Tuning a nanobody against ApaG

A phenylalanine offers its aromatic ring from a strand of the bacterial protein ApaG, in a site it shares with valines and charged side chains. ApaG is our target, and the binder is a 114-residue nanobody. Nothing here is measured in a lab: structures and outcomes alike are computed.

Target sequence: MSSSDSDKPSTVPDAMAIHVRPEYAAEHSDPAAWRYVFVYHITIENVGTETAQLFWRHWLIHDPVAGDQEVEGAGVVGQSPVLRPGDSHRYNSFCVLRGPTGHMEGFYHFRRQDGSVFRASIPRFHFNAPPEAVGMLFN

Starting nanobody: QVQLVETGGGLVQPGGSLRLSCTASGFDFITYHMTWYRQAPGKQRELVAVIEPLGLGTNYTDSVRGRFTISRDNTKNMVYLQMNSLKPEDTAVYYCNVDGGRSWGQGTQVTVSS

Folding the sequences together gives this model.
């Protein structure tokens, strides 16, 4: 088949499946001091056909109280995993907000064995402190 | 505005130790990852260590893992880098920064030679 892929709607699945489970970390939080700590657990699975290495991350973080934050750097928490087809990498990290809600989104950058680079989108995920934590803030 | 002041560098023999300090201001310190970078002459600035908000976790580039320790004092808005078992290849200007930061301090020179 010689027809160009550029003539089709973009329906090609991402090579990486990214799953995020955010949760409130009450033990590290102090709502009376406007400190809301969240942990986010990430699983990155290579659902494509080629080996690739995660080498860069880019985060957009929204805190309705403190404003927006943009963070980028090498790897994820000091690691740059190489993922063969079917491999998964799991990690967690912390996000500190000044308000009880917010969200994150971004990209991972991967390099294939041939040196080509692609991005994998990290869909927006939301942080929500439970209602009892919010109530303690507004005595 | 963001301000970063690095201190604690110096001349040390191989196998020696130094402790670097960084005073940070102009941003909400405890909510950010903080980093140490280094830049050897003629080379690009490279990541050395990272510390999570509130000090909840740390990580390092492979060449310093087990020898360097990053820490933070969130009441004083300070970041530290304890450098042990120093090698000539650790010679560089060391900089701290907020993760994603575009402002840089003067850095502090570390020189490891006999």

Numbering runs sequentially along each chain, with no antibody scheme. The nanobody meets ApaG through its three binding loops, CDR1, CDR2 and CDR3. Each variant makes replacements in the parent sequence, meaning the best nanobody so far.

1. L56A: keep or toss? Prediction: toss, as binding worsens sharply. In CDR2, Leu56 rests against the target's His28 and Phe94. With alanine there, the nanobody has no reliable placement on ApaG, perhaps because a methyl group cannot fill the space that leucine fits.

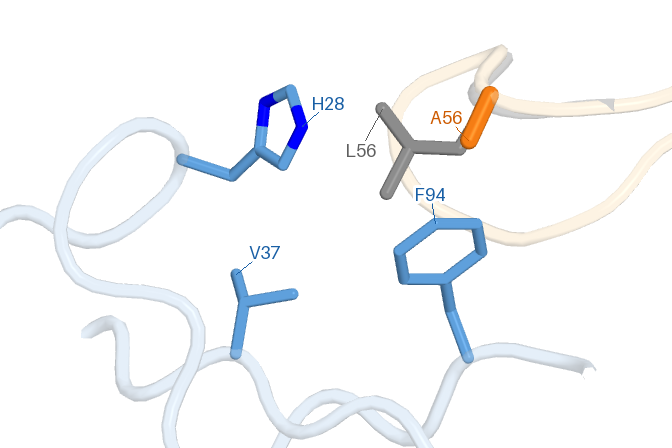
L56A laid onto the parent's pose near target His28, Val37 and Phe94, with the old side chain gray, the new one orange and target residues blue. Throughout, dashed lines are the polar contacts of just the one model drawn; only those that persist from model to model count as bonds in the text.

2. Assume D28E, T31L and E52G go in together. Does binding drop? Prediction: no, it stays about level. In CDR1, Glu28 preserves the salt bridge to target Arg98, and Leu31 still meets target Val96. In CDR2, Gly52 gives up the hydrogen bonds and packing with target Ser93 and Phe94. Gains and losses may cancel, but their separate effects are unknown. The parent sequence stays.

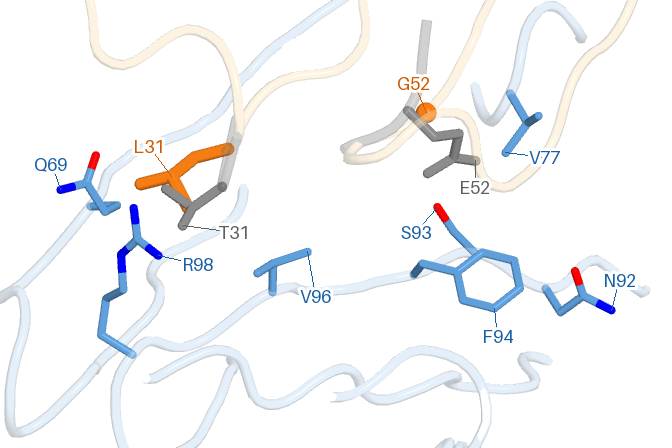
E52G and T31L, with target Ser93, Phe94 and Val96.

3. What would you expect from L54T? Prediction: much weaker binding. Leu54 of CDR2 lies against target Arg35 and Val96, and the threonine variant finds no convincing bound position. A shorter, more polar side chain probably covers that surface poorly.

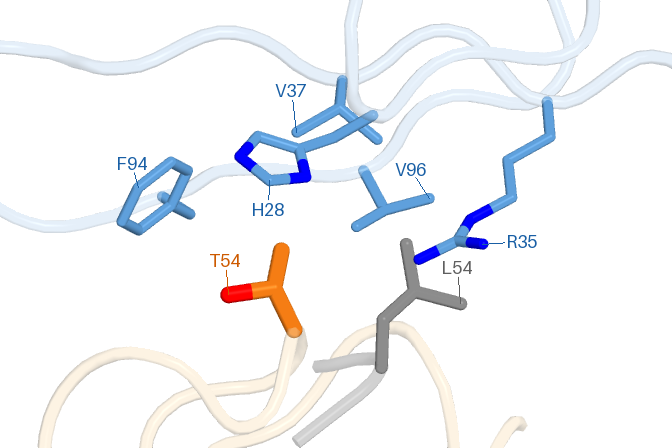
L54T beside target Arg35, Val37 and Val96.

4. Does D99G raise, lower or preserve binding? Prediction: it lowers it greatly. Asp99 in CDR3 forms a salt bridge with target Arg57 and touches target Val71. Glycine leaves the docking uncertain, plausibly because it removes the negative charge and loosens the loop.

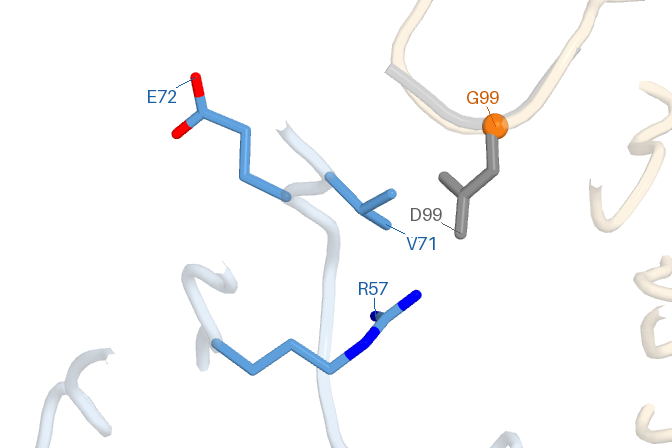
D99G laid onto the parent's pose, with target Arg57, Val71 and Glu72.

5. E52V, L54S and D99Y: keep or toss? Prediction: toss, since binding is far worse. The original side chains engage target Ser93 and Phe94, Arg35 and Val96, and Arg57 and Val71, respectively. With hydrogen bonding, hydrophobic bulk and charge all altered, no dependable complex emerges, and no single replacement can take the blame.

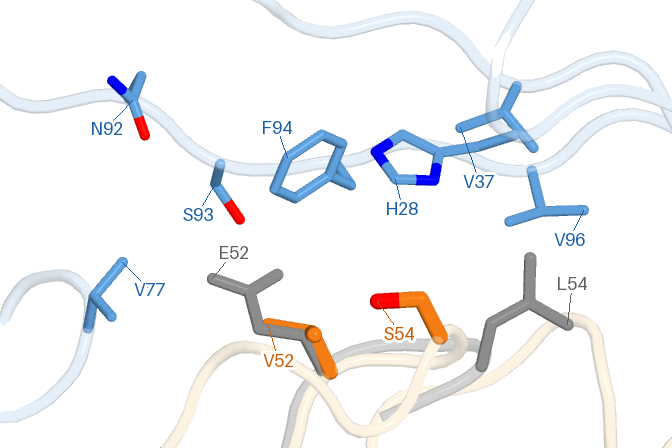
E52V and L54S laid onto the parent's pose, with target Ser93, Phe94 and Val96.

6. Suppose L56F is introduced. Does binding fall? Prediction: yes, steeply. Phenylalanine keeps the position hydrophobic, yet the nanobody no longer settles into a clear pose. The space beside target His28 and Phe94 seems to need a particular shape, which a rigid ring may not match.

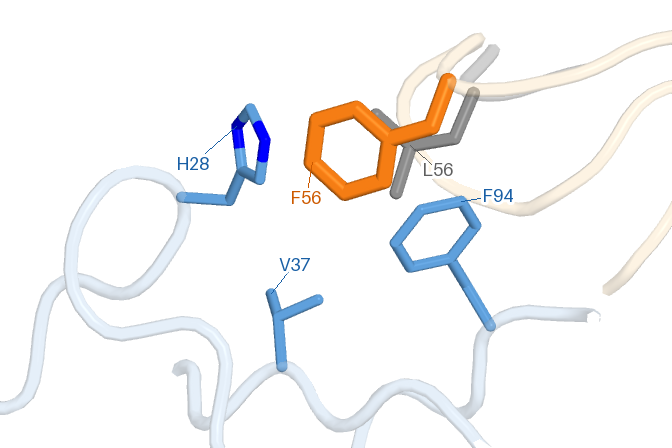
L56F beside target His28, Val37 and Phe94.

7. What should we expect from G101R? Prediction: much stronger binding. Neither the glycine nor the arginine at this CDR3 position holds a steady contact with ApaG in this comparison, so the contacts do not explain the gain. G101R joins the parent sequence.

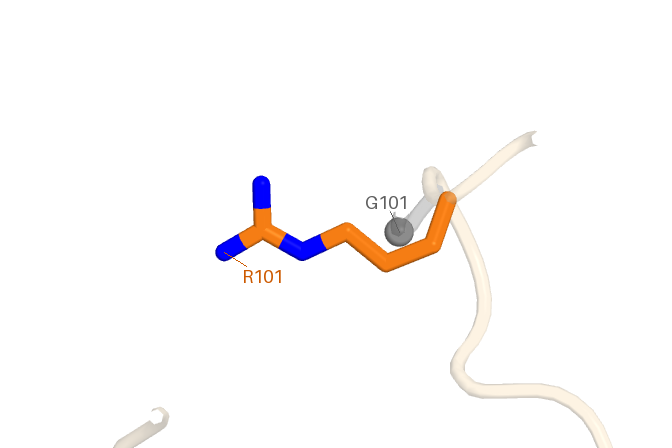
G101R, with no target residue near enough to draw.

8. Does P53W strengthen, weaken or preserve binding? Prediction: it weakens it severely. Pro53 in CDR2 sits against target Val96, whereas the tryptophan variant cannot be placed with confidence. The large ring may crowd the interface, and the loop may miss proline's rigidity.

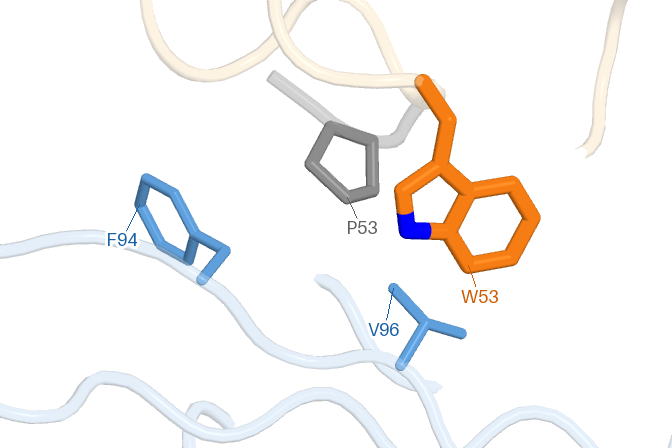
P53W near target Phe94 and Val96.

9. I30T: keep or toss? Prediction: toss, for binding is much poorer. Ile30 in CDR1 leans on target Arg98, and threonine makes a hydrogen bond to it instead. Arginine has a long hydrocarbon stem, and covering that may be worth more than a polar bond that competes with water.

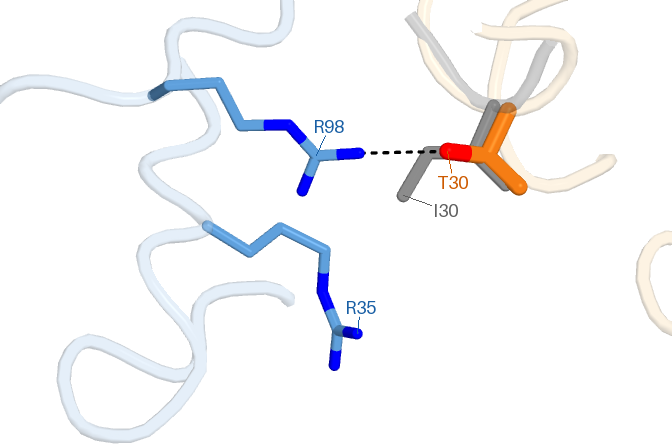
I30T with target Arg35 and Arg98.

10. Assume T31L, E52G and G100D are combined. Does binding drop? Prediction: yes, it drops. Leu31 keeps the contact with target Val96, while Gly52 again lets go of target Ser93 and Phe94. In CDR3, Asp100 trades glycine's backbone hydrogen bond with target Glu72 for one to the backbone of target Ala74, and touches target Trp56 and Gly73. The new contacts apparently fail to offset the losses.

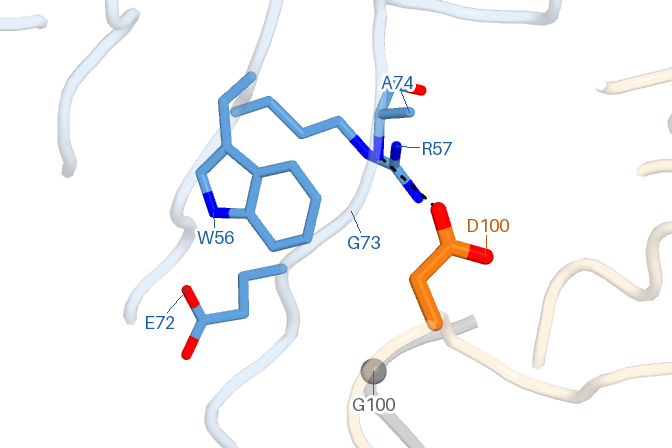
G100D with the parent laid onto the new pose, near target Trp56, Glu72, Gly73 and Ala74.

11. What would G100V do? Prediction: expect stronger binding. Val100 only grazes target Glu72, where glycine made a backbone hydrogen bond, so the contacts offer no explanation. Valine might restrict CDR3 to a useful shape. G100V is carried forward alongside G101R.

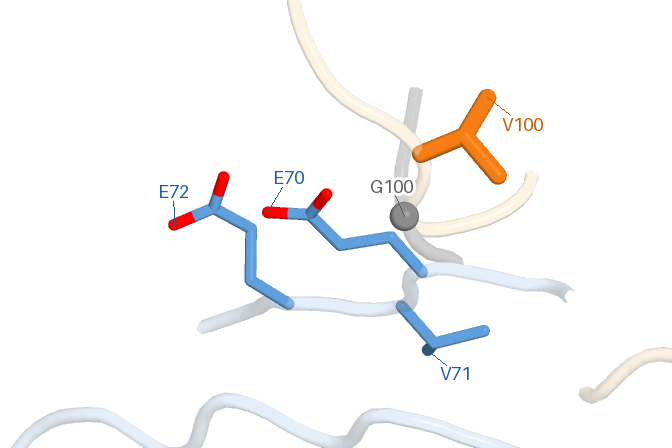
G100V beside target Glu70, Val71 and Glu72.

12. Do H33D, E52G and L54F together raise, lower or preserve binding? Prediction: they lower it sharply. In CDR1, Asp33 swaps a hydrogen bond with target Ser93 for a salt bridge with target Arg57. Gly52 loses its contacts, and Phe54 keeps target Arg35 but loses Val96. A salt bridge that the parent now makes, from Arg101 to target Glu72, also disappears. Any of these changes could contribute.

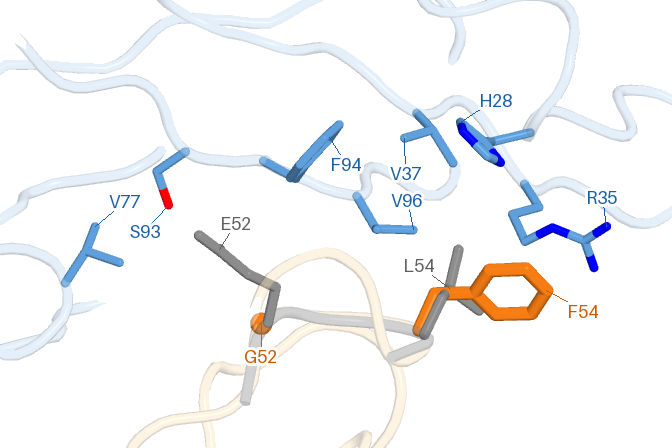
L54F and E52G, with target Arg35, Ser93, Phe94 and Val96.

13. L56V: keep or toss? Prediction: toss, as binding is far weaker. Valine still touches target His28 and Phe94, so the contact partners alone do not account for the loss. Being shorter than leucine, it may meet them less snugly.

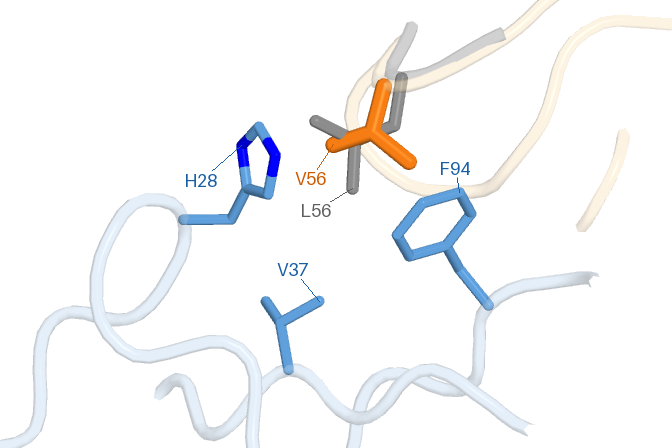
L56V with target His28, Val37 and Phe94.

14. Suppose E52F goes in. Does binding decline? Prediction: yes, by a wide margin. The ring lies against target Val77, Ser93 and Phe94, but cannot supply glutamate's hydrogen bond to Ser93. Glycine also lacks that bond and is tolerated within variant 2, so the ring's bulk may be part of the problem.

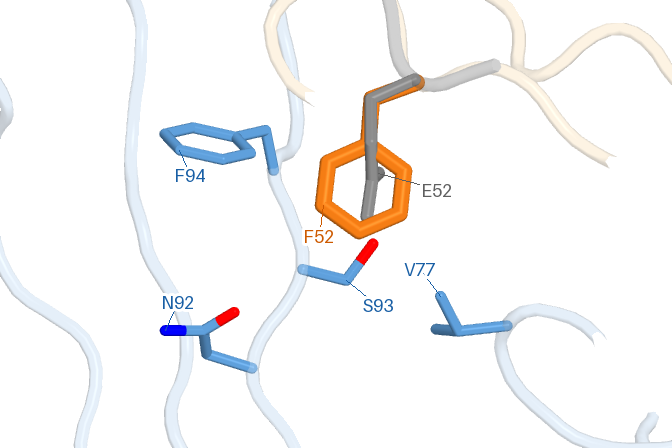
E52F among target Val77, Ser93 and Phe94.

15. What would you expect of G57T? Prediction: much weaker binding. Gly57 in CDR2 has no stable target contact, and threonine merely brushes target Val77 and Ser93. Elsewhere, Leu54 gains target Val37, but binder Ile30, Thr31 and Glu52 lose packing against target Arg98, Val96 and Ser93, respectively. A side chain here may shift how the loops sit.

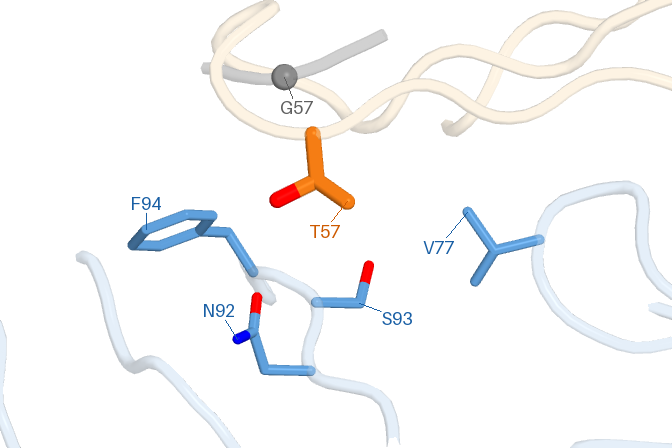
G57T near target Val77, Asn92 and Ser93.

16. Does L56I raise, lower or preserve binding? Prediction: it lowers it. Isoleucine matches leucine in size and still meets target His28 and Phe94, but branches closer to the backbone. Together with the alanine, phenylalanine and valine results, this suggests a preference for leucine's exact shape.

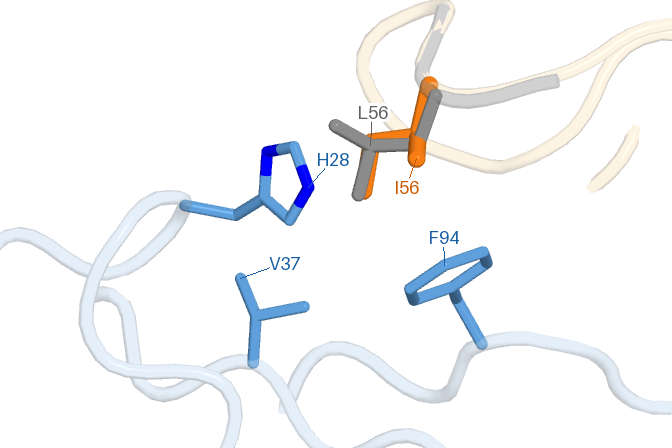
L56I beside target His28, Val37 and Phe94.

17. H33Q, D99E and R102G: keep or toss? Prediction: keep, because binding improves. In the current parent, Asp99 only touches target Val71. The longer Glu99 forms a salt bridge with target Arg57 and a backbone hydrogen bond with target Glu72, and lies along Glu72 and Gly73. Gln33 gives up the bond to target Ser93 and just reaches Arg57, while CDR3 position 102 has no steady contact either way. Glutamate's reach is a plausible cause, though it is not tested alone. All three enter the parent sequence.

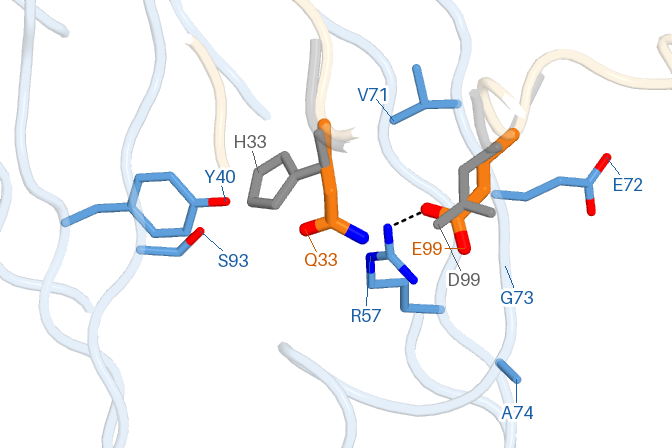
D99E and H33Q, with target Arg57, Glu72, Gly73 and Ser93.

18. Assume Y32D, E99D and V100Y are introduced. Does binding drop? Prediction: yes, heavily. Tyr32 in CDR1 covers target Gln69 and Val71, whereas aspartate scarcely reaches Gln69. Asp99 keeps the salt bridge to target Arg57 but loses its hold on Glu72. Tyr100 picks up target Val71, and Ile30 comes away from target Arg98. The salt bridge appears insufficient to make up for these combined changes.

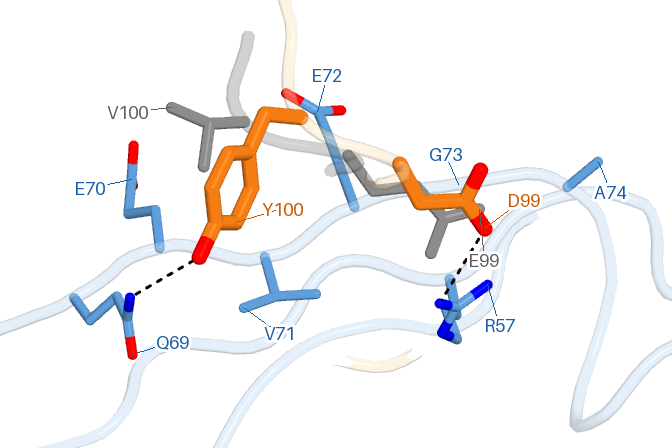
E99D and V100Y, with target Arg57, Val71, Glu72 and Gly73.

The best design is variant 17, which carries H33Q, D99E, G100V, G101R and R102G. It is predicted to bind far better than the starting nanobody, with a confidently modelled interface.

Final nanobody: QVQLVETGGGLVQPGGSLRLSCTASGFDFITYQMTWYRQAPGKQRELVAVIEPLGLGTNYTDSVRGRFTISRDNTKNMVYLQMNSLKPEDTAVYYCNVEVRGSWGQGTQVTVSS

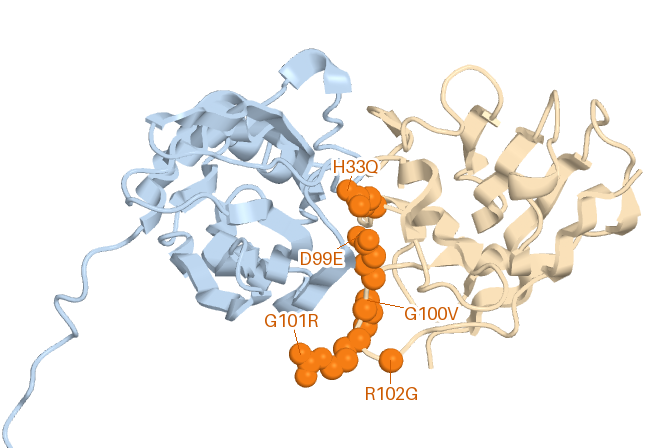
The final complex, with ApaG pale blue, the nanobody pale orange and side chains that differ from the start as orange spheres.

So what does ApaG want from a binder? The predictions favor a closely fitted CDR2: Leu56 against target His28 and Phe94, Leu54 against target Arg35 and Val96, and Pro53 on target Val96, with glycine kept at 57. Binder Glu52 and Asn59 add hydrogen bonds to target Ser93 and the backbone of target Val77, although Glu52 can be lost in one combination without a predicted cost.

In CDR1, they favor an acid at 28 and hydrophobic Ile30 around target Arg98, with aromatic Tyr32 over target Gln69 and Val71. In CDR3, the favored design has valine at 100 and pairs Glu99 with target Arg57 and Arg101 with target Glu72. Framework residues Tyr37 and Leu47 extend the interface to target Ala74 and Gly78.

The predictions argue against reshaping either CDR2 leucine, adding bulk at 52, 53 or 57, making position 30 polar, or removing the acid at 99.